# Shaping a helical minibinder against a PTS EIIA domain

A lone tyrosine sat among the valines, leucine and many arginines of the target site, on a PTS EIIA type-2 domain-containing protein from a Chthoniobacterales bacterium. All structures and binding effects here were computed, not measured, and may be mistaken.

Target sequence: MSALLSEILDPKLVILELREETAAEAILEIVERLRDHGLVQDYYRLADAVMEREGRTSTNTGEGVAFPHARTDLVDRIILGIGRSTAGIRFGHSKDLVHLIFLVGVPQRRVTDYLVCVGALARVVKEKTRRDALMAATTAEEFVEQLREGAHLVE

Starting minibinder, 73 residues: MLERLARFFLERARRKPPEDREAAERLAREYYEKAKRLGGEAGKELLASYVFAFFNFVDDEEAMERVRELARE

Each step mutated the template, meaning the best binder design so far.

## Helix 3 and the loop after it

The first mutation, Phe54Met, replaced a binder ring that rested on target Leu115. It ranked far lower, and no reliable binding mode emerged. A flexible chain probably could not stand in for the broad, rigid ring.

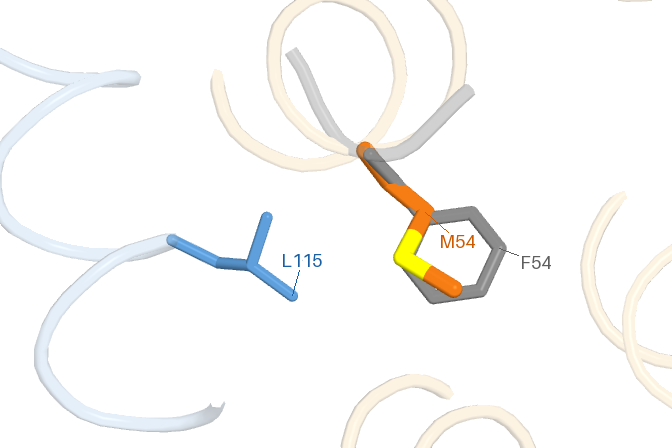
Phe54Met beside target Leu115, with the old side chain gray, the new one orange and the target blue. These views use one predicted model apiece and draw its polar contacts as dashes; some don't hold up in repeat predictions, and the text doesn't count them.

Next came Tyr50His and Asn56Leu. The tyrosine lay against target Gly119, while the asparagine touched Thr59 and hydrogen-bonded to Arg53. Predicted affinity was far higher, and this became the template. His50 added target Val116, and Leu56 kept the backbone bond to Arg53 while reaching Phe67. Added nonpolar packing may have helped, though neither mutation was tested alone.

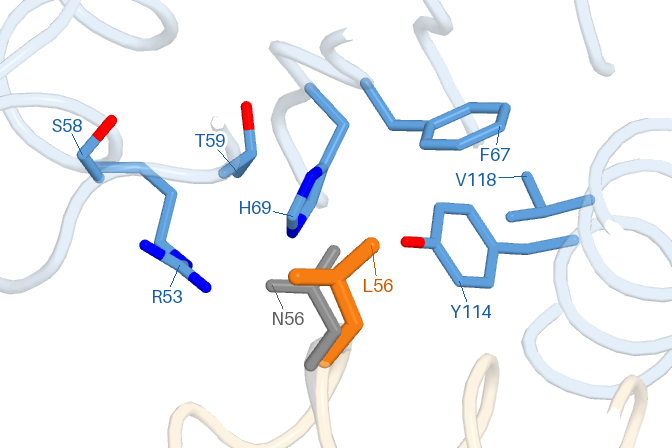
Asn56Leu among target Arg53, Thr59, Phe67 and His69.

Ala53Leu enlarged a small side chain facing target Val118. The variant came out behind in the prediction. Leu53 still met Val118, but its binder neighbors lost their contacts with target Arg123, Val116 and Phe67, as though the bulk propped the helix away.

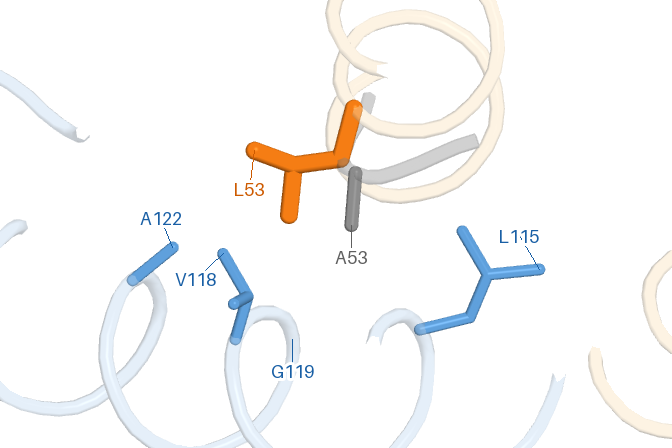
Ala53Leu facing target Leu115, Val118, Gly119 and Ala122.

His50Tyr restored the tyrosine where histidine had touched target Val116 and Gly119, while Asp59Tyr replaced a loop residue salt-bridged to target Arg53 and Arg56. The pair was predicted to be strongly deleterious, and the binder could not be placed with confidence. Losing the charge pairing was a plausible cause, though the reversion may have contributed.

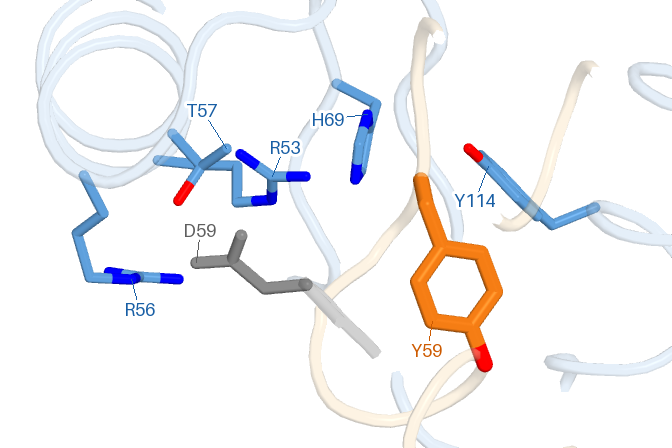
Asp59Tyr, overlaid on the earlier pose, near target Arg53, Arg56 and Thr57.

## Around target Arg71

Arg7Glu changed a helix 1 residue with no lasting target contact, and Asp20Asn neutralized helix 2's aspartate, which was salt-bridged to target Arg71. This design was predicted to bind more weakly. Asn20 only grazed Arg71, and binder Glu19 lost its own bridge there, suggesting that the arginine needed an acidic partner.

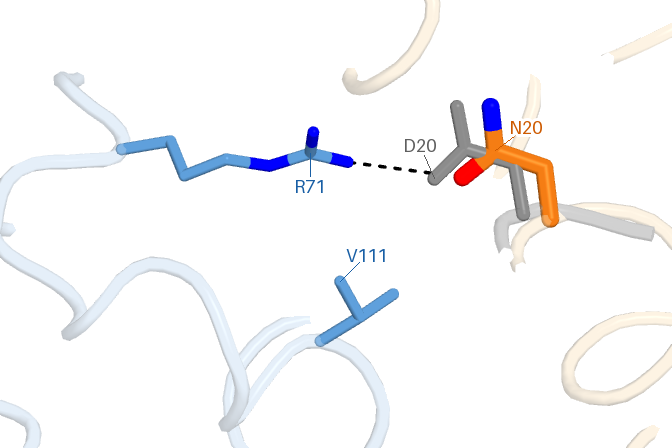
Asp20Asn near target Arg71 and Val111.

## Along the target helix bearing Tyr114 and Leu115

On helix 3, Ala42Gln altered a residue that brushed target Arg123, and Phe54Ile replaced the ring on Leu115. Predicted affinity was much lower, with no dependable pose. As with methionine, an aliphatic group seemed a poor substitute at position 54, although Gln42 could have shared the blame.

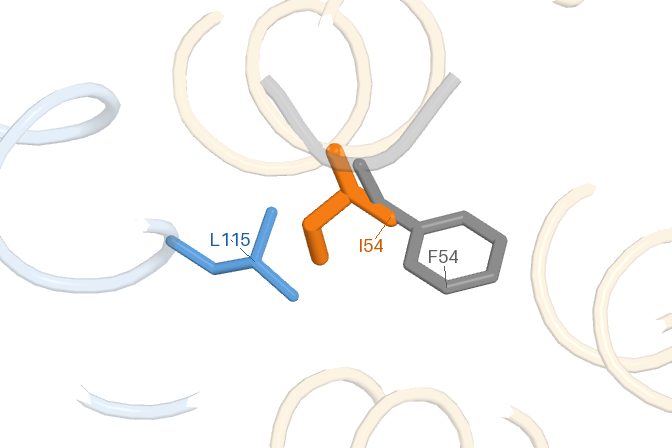
Phe54Ile beside target Leu115.

The following step joined Arg26His, on helix 2 and just reaching target Thr112, with Phe57Gln, on helix 3 against target Arg71, Val106, Val111 and Tyr114. It ranked lower. His26 settled on Thr112, and Gln57 hydrogen-bonded to Arg71 while keeping Val111 and Tyr114. That bond perhaps failed to repay the cost of burying an amide.

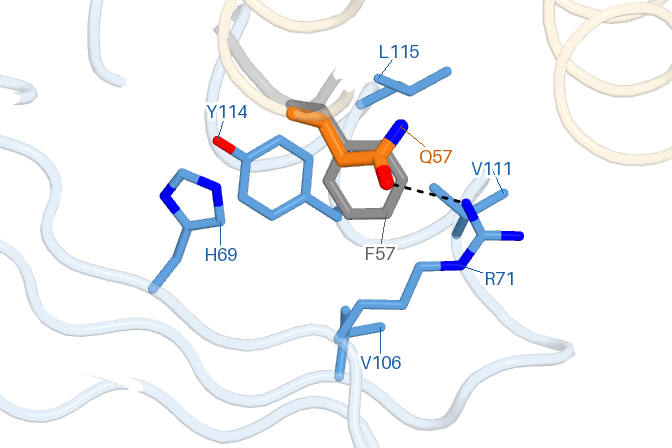
Phe57Gln among target Arg71, Val106, Val111 and Tyr114.

Phe57Leu replaced the same ring, this time alongside Arg4Glu on helix 1, outside the interface. The pair was predicted to be beneficial, and both were carried forward. Leu57 held target Arg71, Val111 and Tyr114 but not Val106. Leucine may have fitted more easily, or Glu4, still without a partner, may have suited the site's positive charge from a distance.

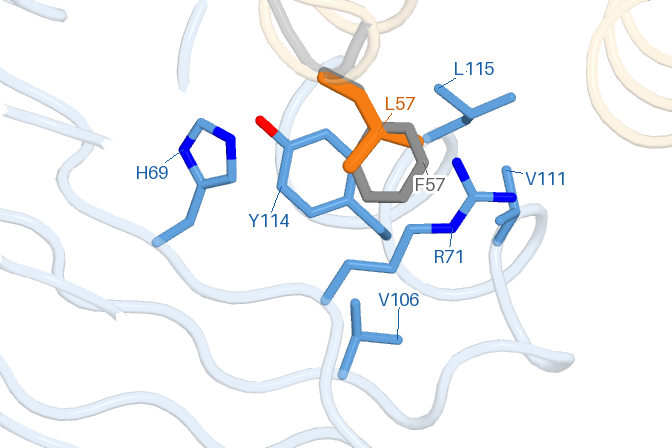
Phe57Leu among target Arg71, Val106, Val111 and Tyr114.

Arg26Asn changed the residue skimming target Thr112, and Ala53Asp put a charge where a methyl group had met Leu115 and Val118. The prediction put this variant far behind, without a trustworthy pose. A carboxylate stripped of water against those nonpolar residues was the likely problem.

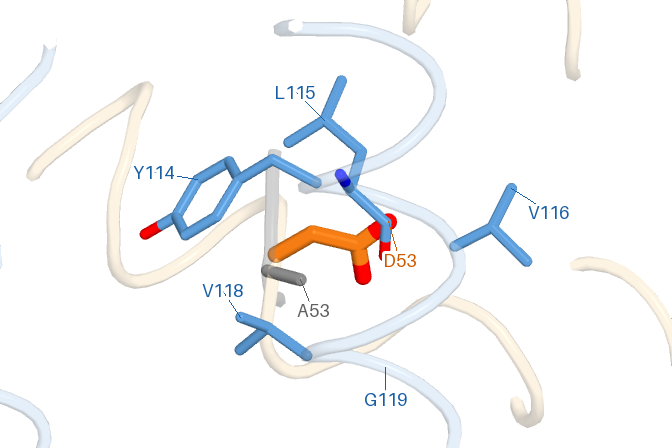
Ala53Asp near target Tyr114, Leu115 and Val118.

Then Asp20Gln replaced the acid paired with target Arg71, while Ala53Met lengthened the alanine on Leu115 and Val118. Predicted affinity was lower. The binder shifted, leaving Gln20 on target Leu115 and Met53 against Phe67, Gly119 and Ala122. Position 53 again appeared short of room, though the salt bridge was also gone.

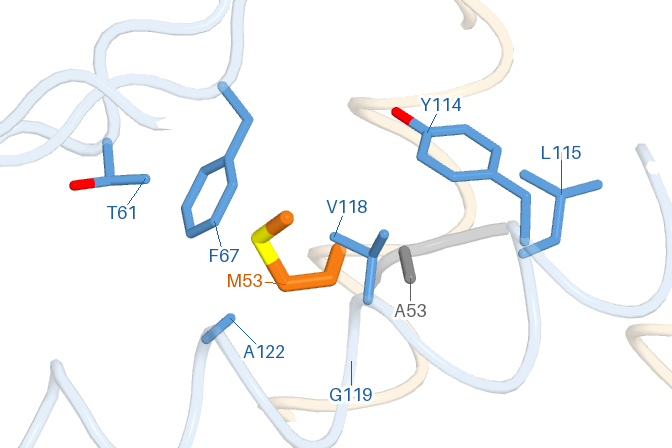
Ala53Met among target Phe67, Val118, Gly119 and Ala122.

## Helix 1, behind the interface

Ala6Val and Phe9Trp enlarged two helix 1 residues, neither in steady contact with the target. The design was predicted to bind more tightly and became the template. Both new residues stayed off the target, while binder Leu27 gained target Thr112 and His50 lost Val116. These contacts did not explain the gain; packing within the binder might have.

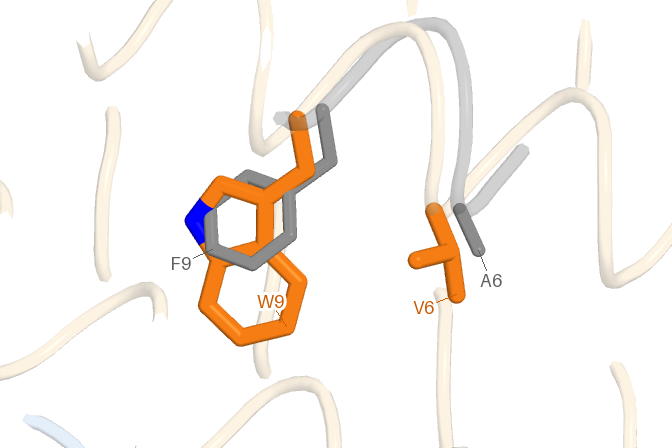
Ala6Val and Phe9Trp, with no target residue near enough to show.

## Facing target His69 and Arg71

His50Met replaced the ring over target Gly119, and Leu57Thr the leucine against Arg71, Val111 and Tyr114. Together they were predicted to be neutral, so the template stayed. Met50 lay on target Leu115 and Val116, while Thr57 kept Tyr114 and hydrogen-bonded to His69. The new interactions possibly offset the lost packing.

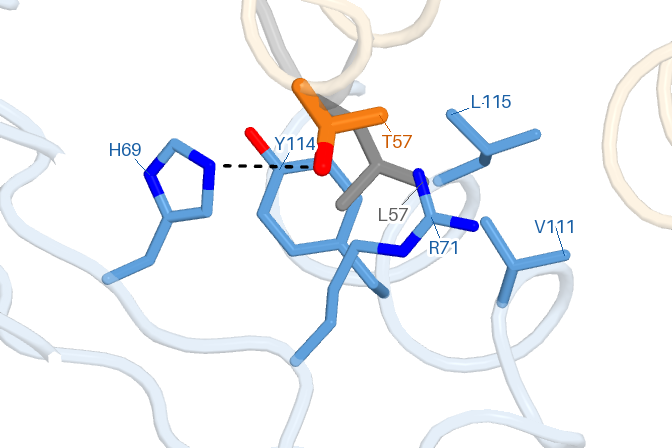
Leu57Thr near target His69, Arg71 and Tyr114.

On helix 2, Asp20Glu lengthened the acid bridged to target Arg71, and Lys34Leu replaced a lysine in faint contact with Glu155. The variant ranked far lower. Glu20 kept the bridge and Leu34 met target Arg123, but the binder moved, and its residues 23, 26 and 27 lost contacts with Val111 or Thr112. The new leucine may have favored a poorer placement.

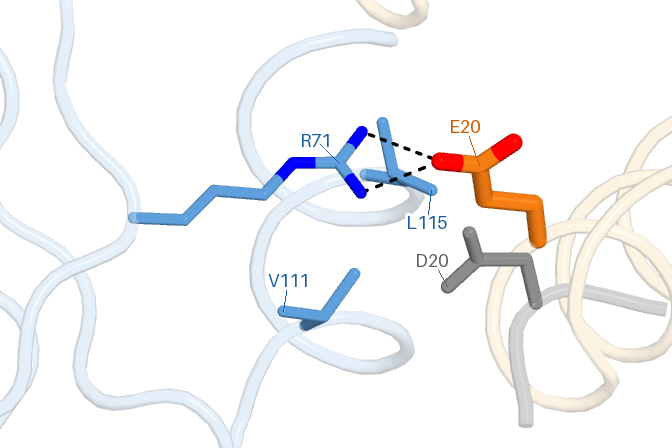
Asp20Glu near target Arg71, Val111 and Leu115.

Asp20Glu was then made alone, at the same Arg71 contact. Predicted affinity was essentially unchanged, and the template kept its aspartate. The bridge survived, so either acid seemed to serve, which implicated Lys34Leu, alone or in combination, in the previous step's loss.

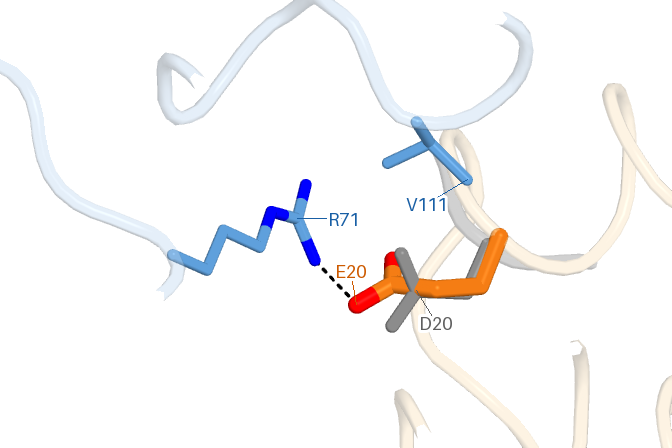
Asp20Glu beside target Arg71 and Val111.

## Helix 4 and the face of helix 3

Val67Thr added a hydroxyl at a helix 4 position lacking any persistent target contact. It came out ahead in the prediction and joined the template. Thr67 stayed off the target too, but binder Glu45 reached target Arg123, Ser49 reached Ala122, and His50 hydrogen-bonded to the backbone of Ala120. Meanwhile, binder Leu46 left Arg123 and Ala53 left Leu115. The benefit was presumably indirect, through a resettling of helix 3.

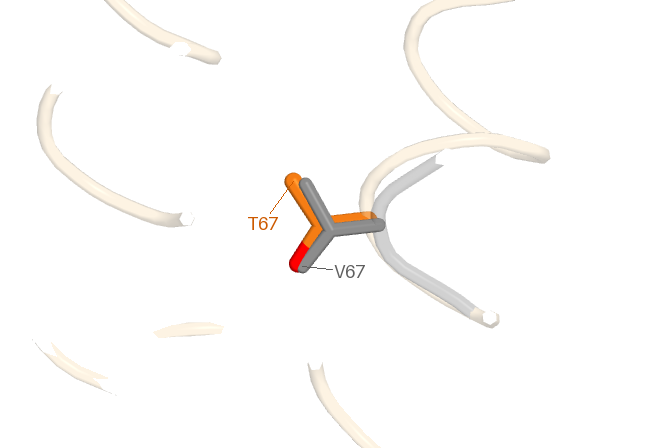
Val67Thr, with no target residue close enough to draw.

Leu46Val shortened a side chain on target Val154, while Leu56Asp replaced the leucine against Thr59, Phe67 and His69. The design was predicted to bind much more weakly. Asp56 formed a salt bridge with target Arg53, but the pose changed, Val46 scarcely reached Arg123, and binder Glu45 and Ser49 lost their packing there. A charge pair apparently could not make up for the lost nonpolar contacts.

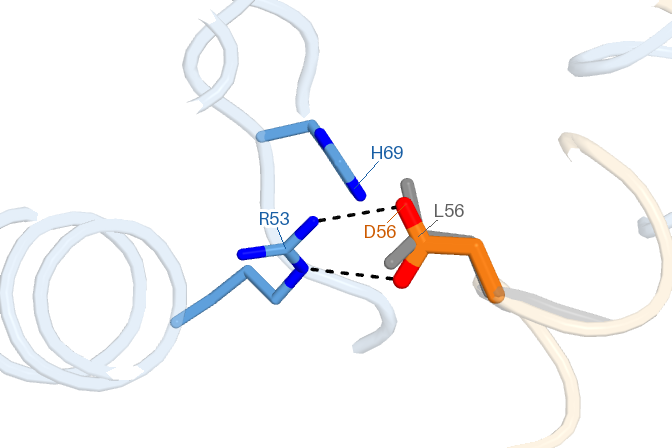
Leu56Asp near target Arg53 and His69, with the old binder overlaid on the new pose.

Leu57Val trimmed the residue lying against target Arg71, Val111 and Tyr114. It was predicted to be strongly deleterious. Val57 and binder Ala23 both lost target Val111, and His50 lost its bond to Ala120. Valine was probably too short; similarly sized threonine had been tolerated, but with a hydrogen bond to His69 and with Met50 alongside.

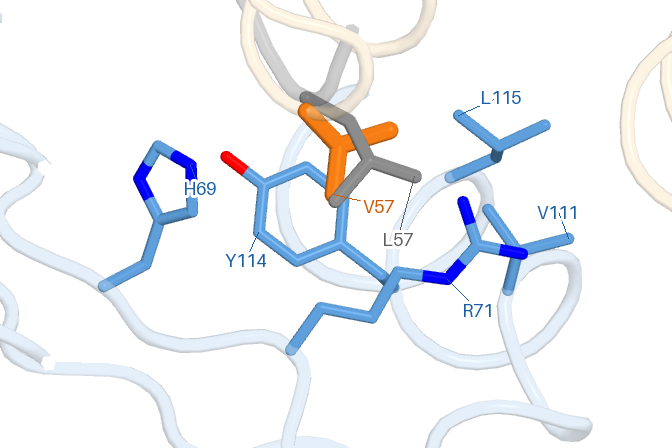
Leu57Val among target His69, Arg71, Val111 and Tyr114.

## The whole interface

The best design carried Arg4Glu, Ala6Val, Phe9Trp, Tyr50His, Asn56Leu, Phe57Leu and Val67Thr. It ranked far higher than the start, with a confidently predicted interface.

Final sequence: MLEELVRFWLERARRKPPEDREAAERLAREYYEKAKRLGGEAGKELLASHVFAFFLLVDDEEAMERTRELARE

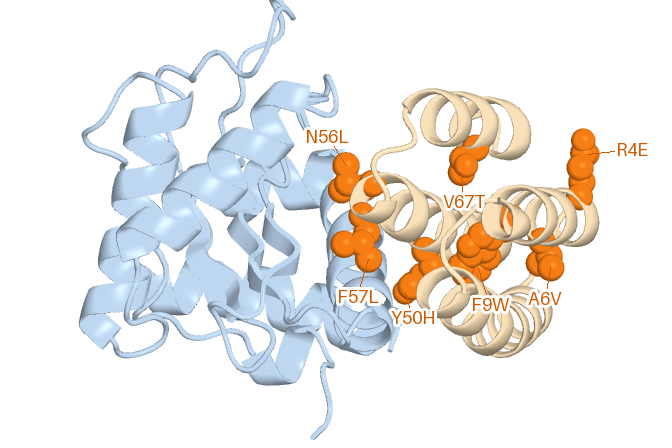
The final complex, with the target pale blue, the binder pale orange and the mutated side chains as orange spheres.

The predictions favored a nonpolar center on binder helix 3: phenylalanine at 54 on target Leu115, a small alanine at 53 against Val118, leucine at 56 by Phe67, and leucine at 57 reaching Val111 and Tyr114. Histidine at 50 lay over target Gly119, though its own contribution was never isolated. Around that center they favored acids, with aspartate or glutamate at 20 for target Arg71 and aspartate at 59 for Arg53 and Arg56. Mutations away from the contact surface, in helices 1 and 4, were also predicted to help.

The predictions disfavored bulk at 53, loss of the ring at 54 and valine at 57. Less certainly, because the mutations came in pairs, they disfavored charge at 53 or 56, glutamine at 57, leucine at 34 and removal of the acids at 20 and 59.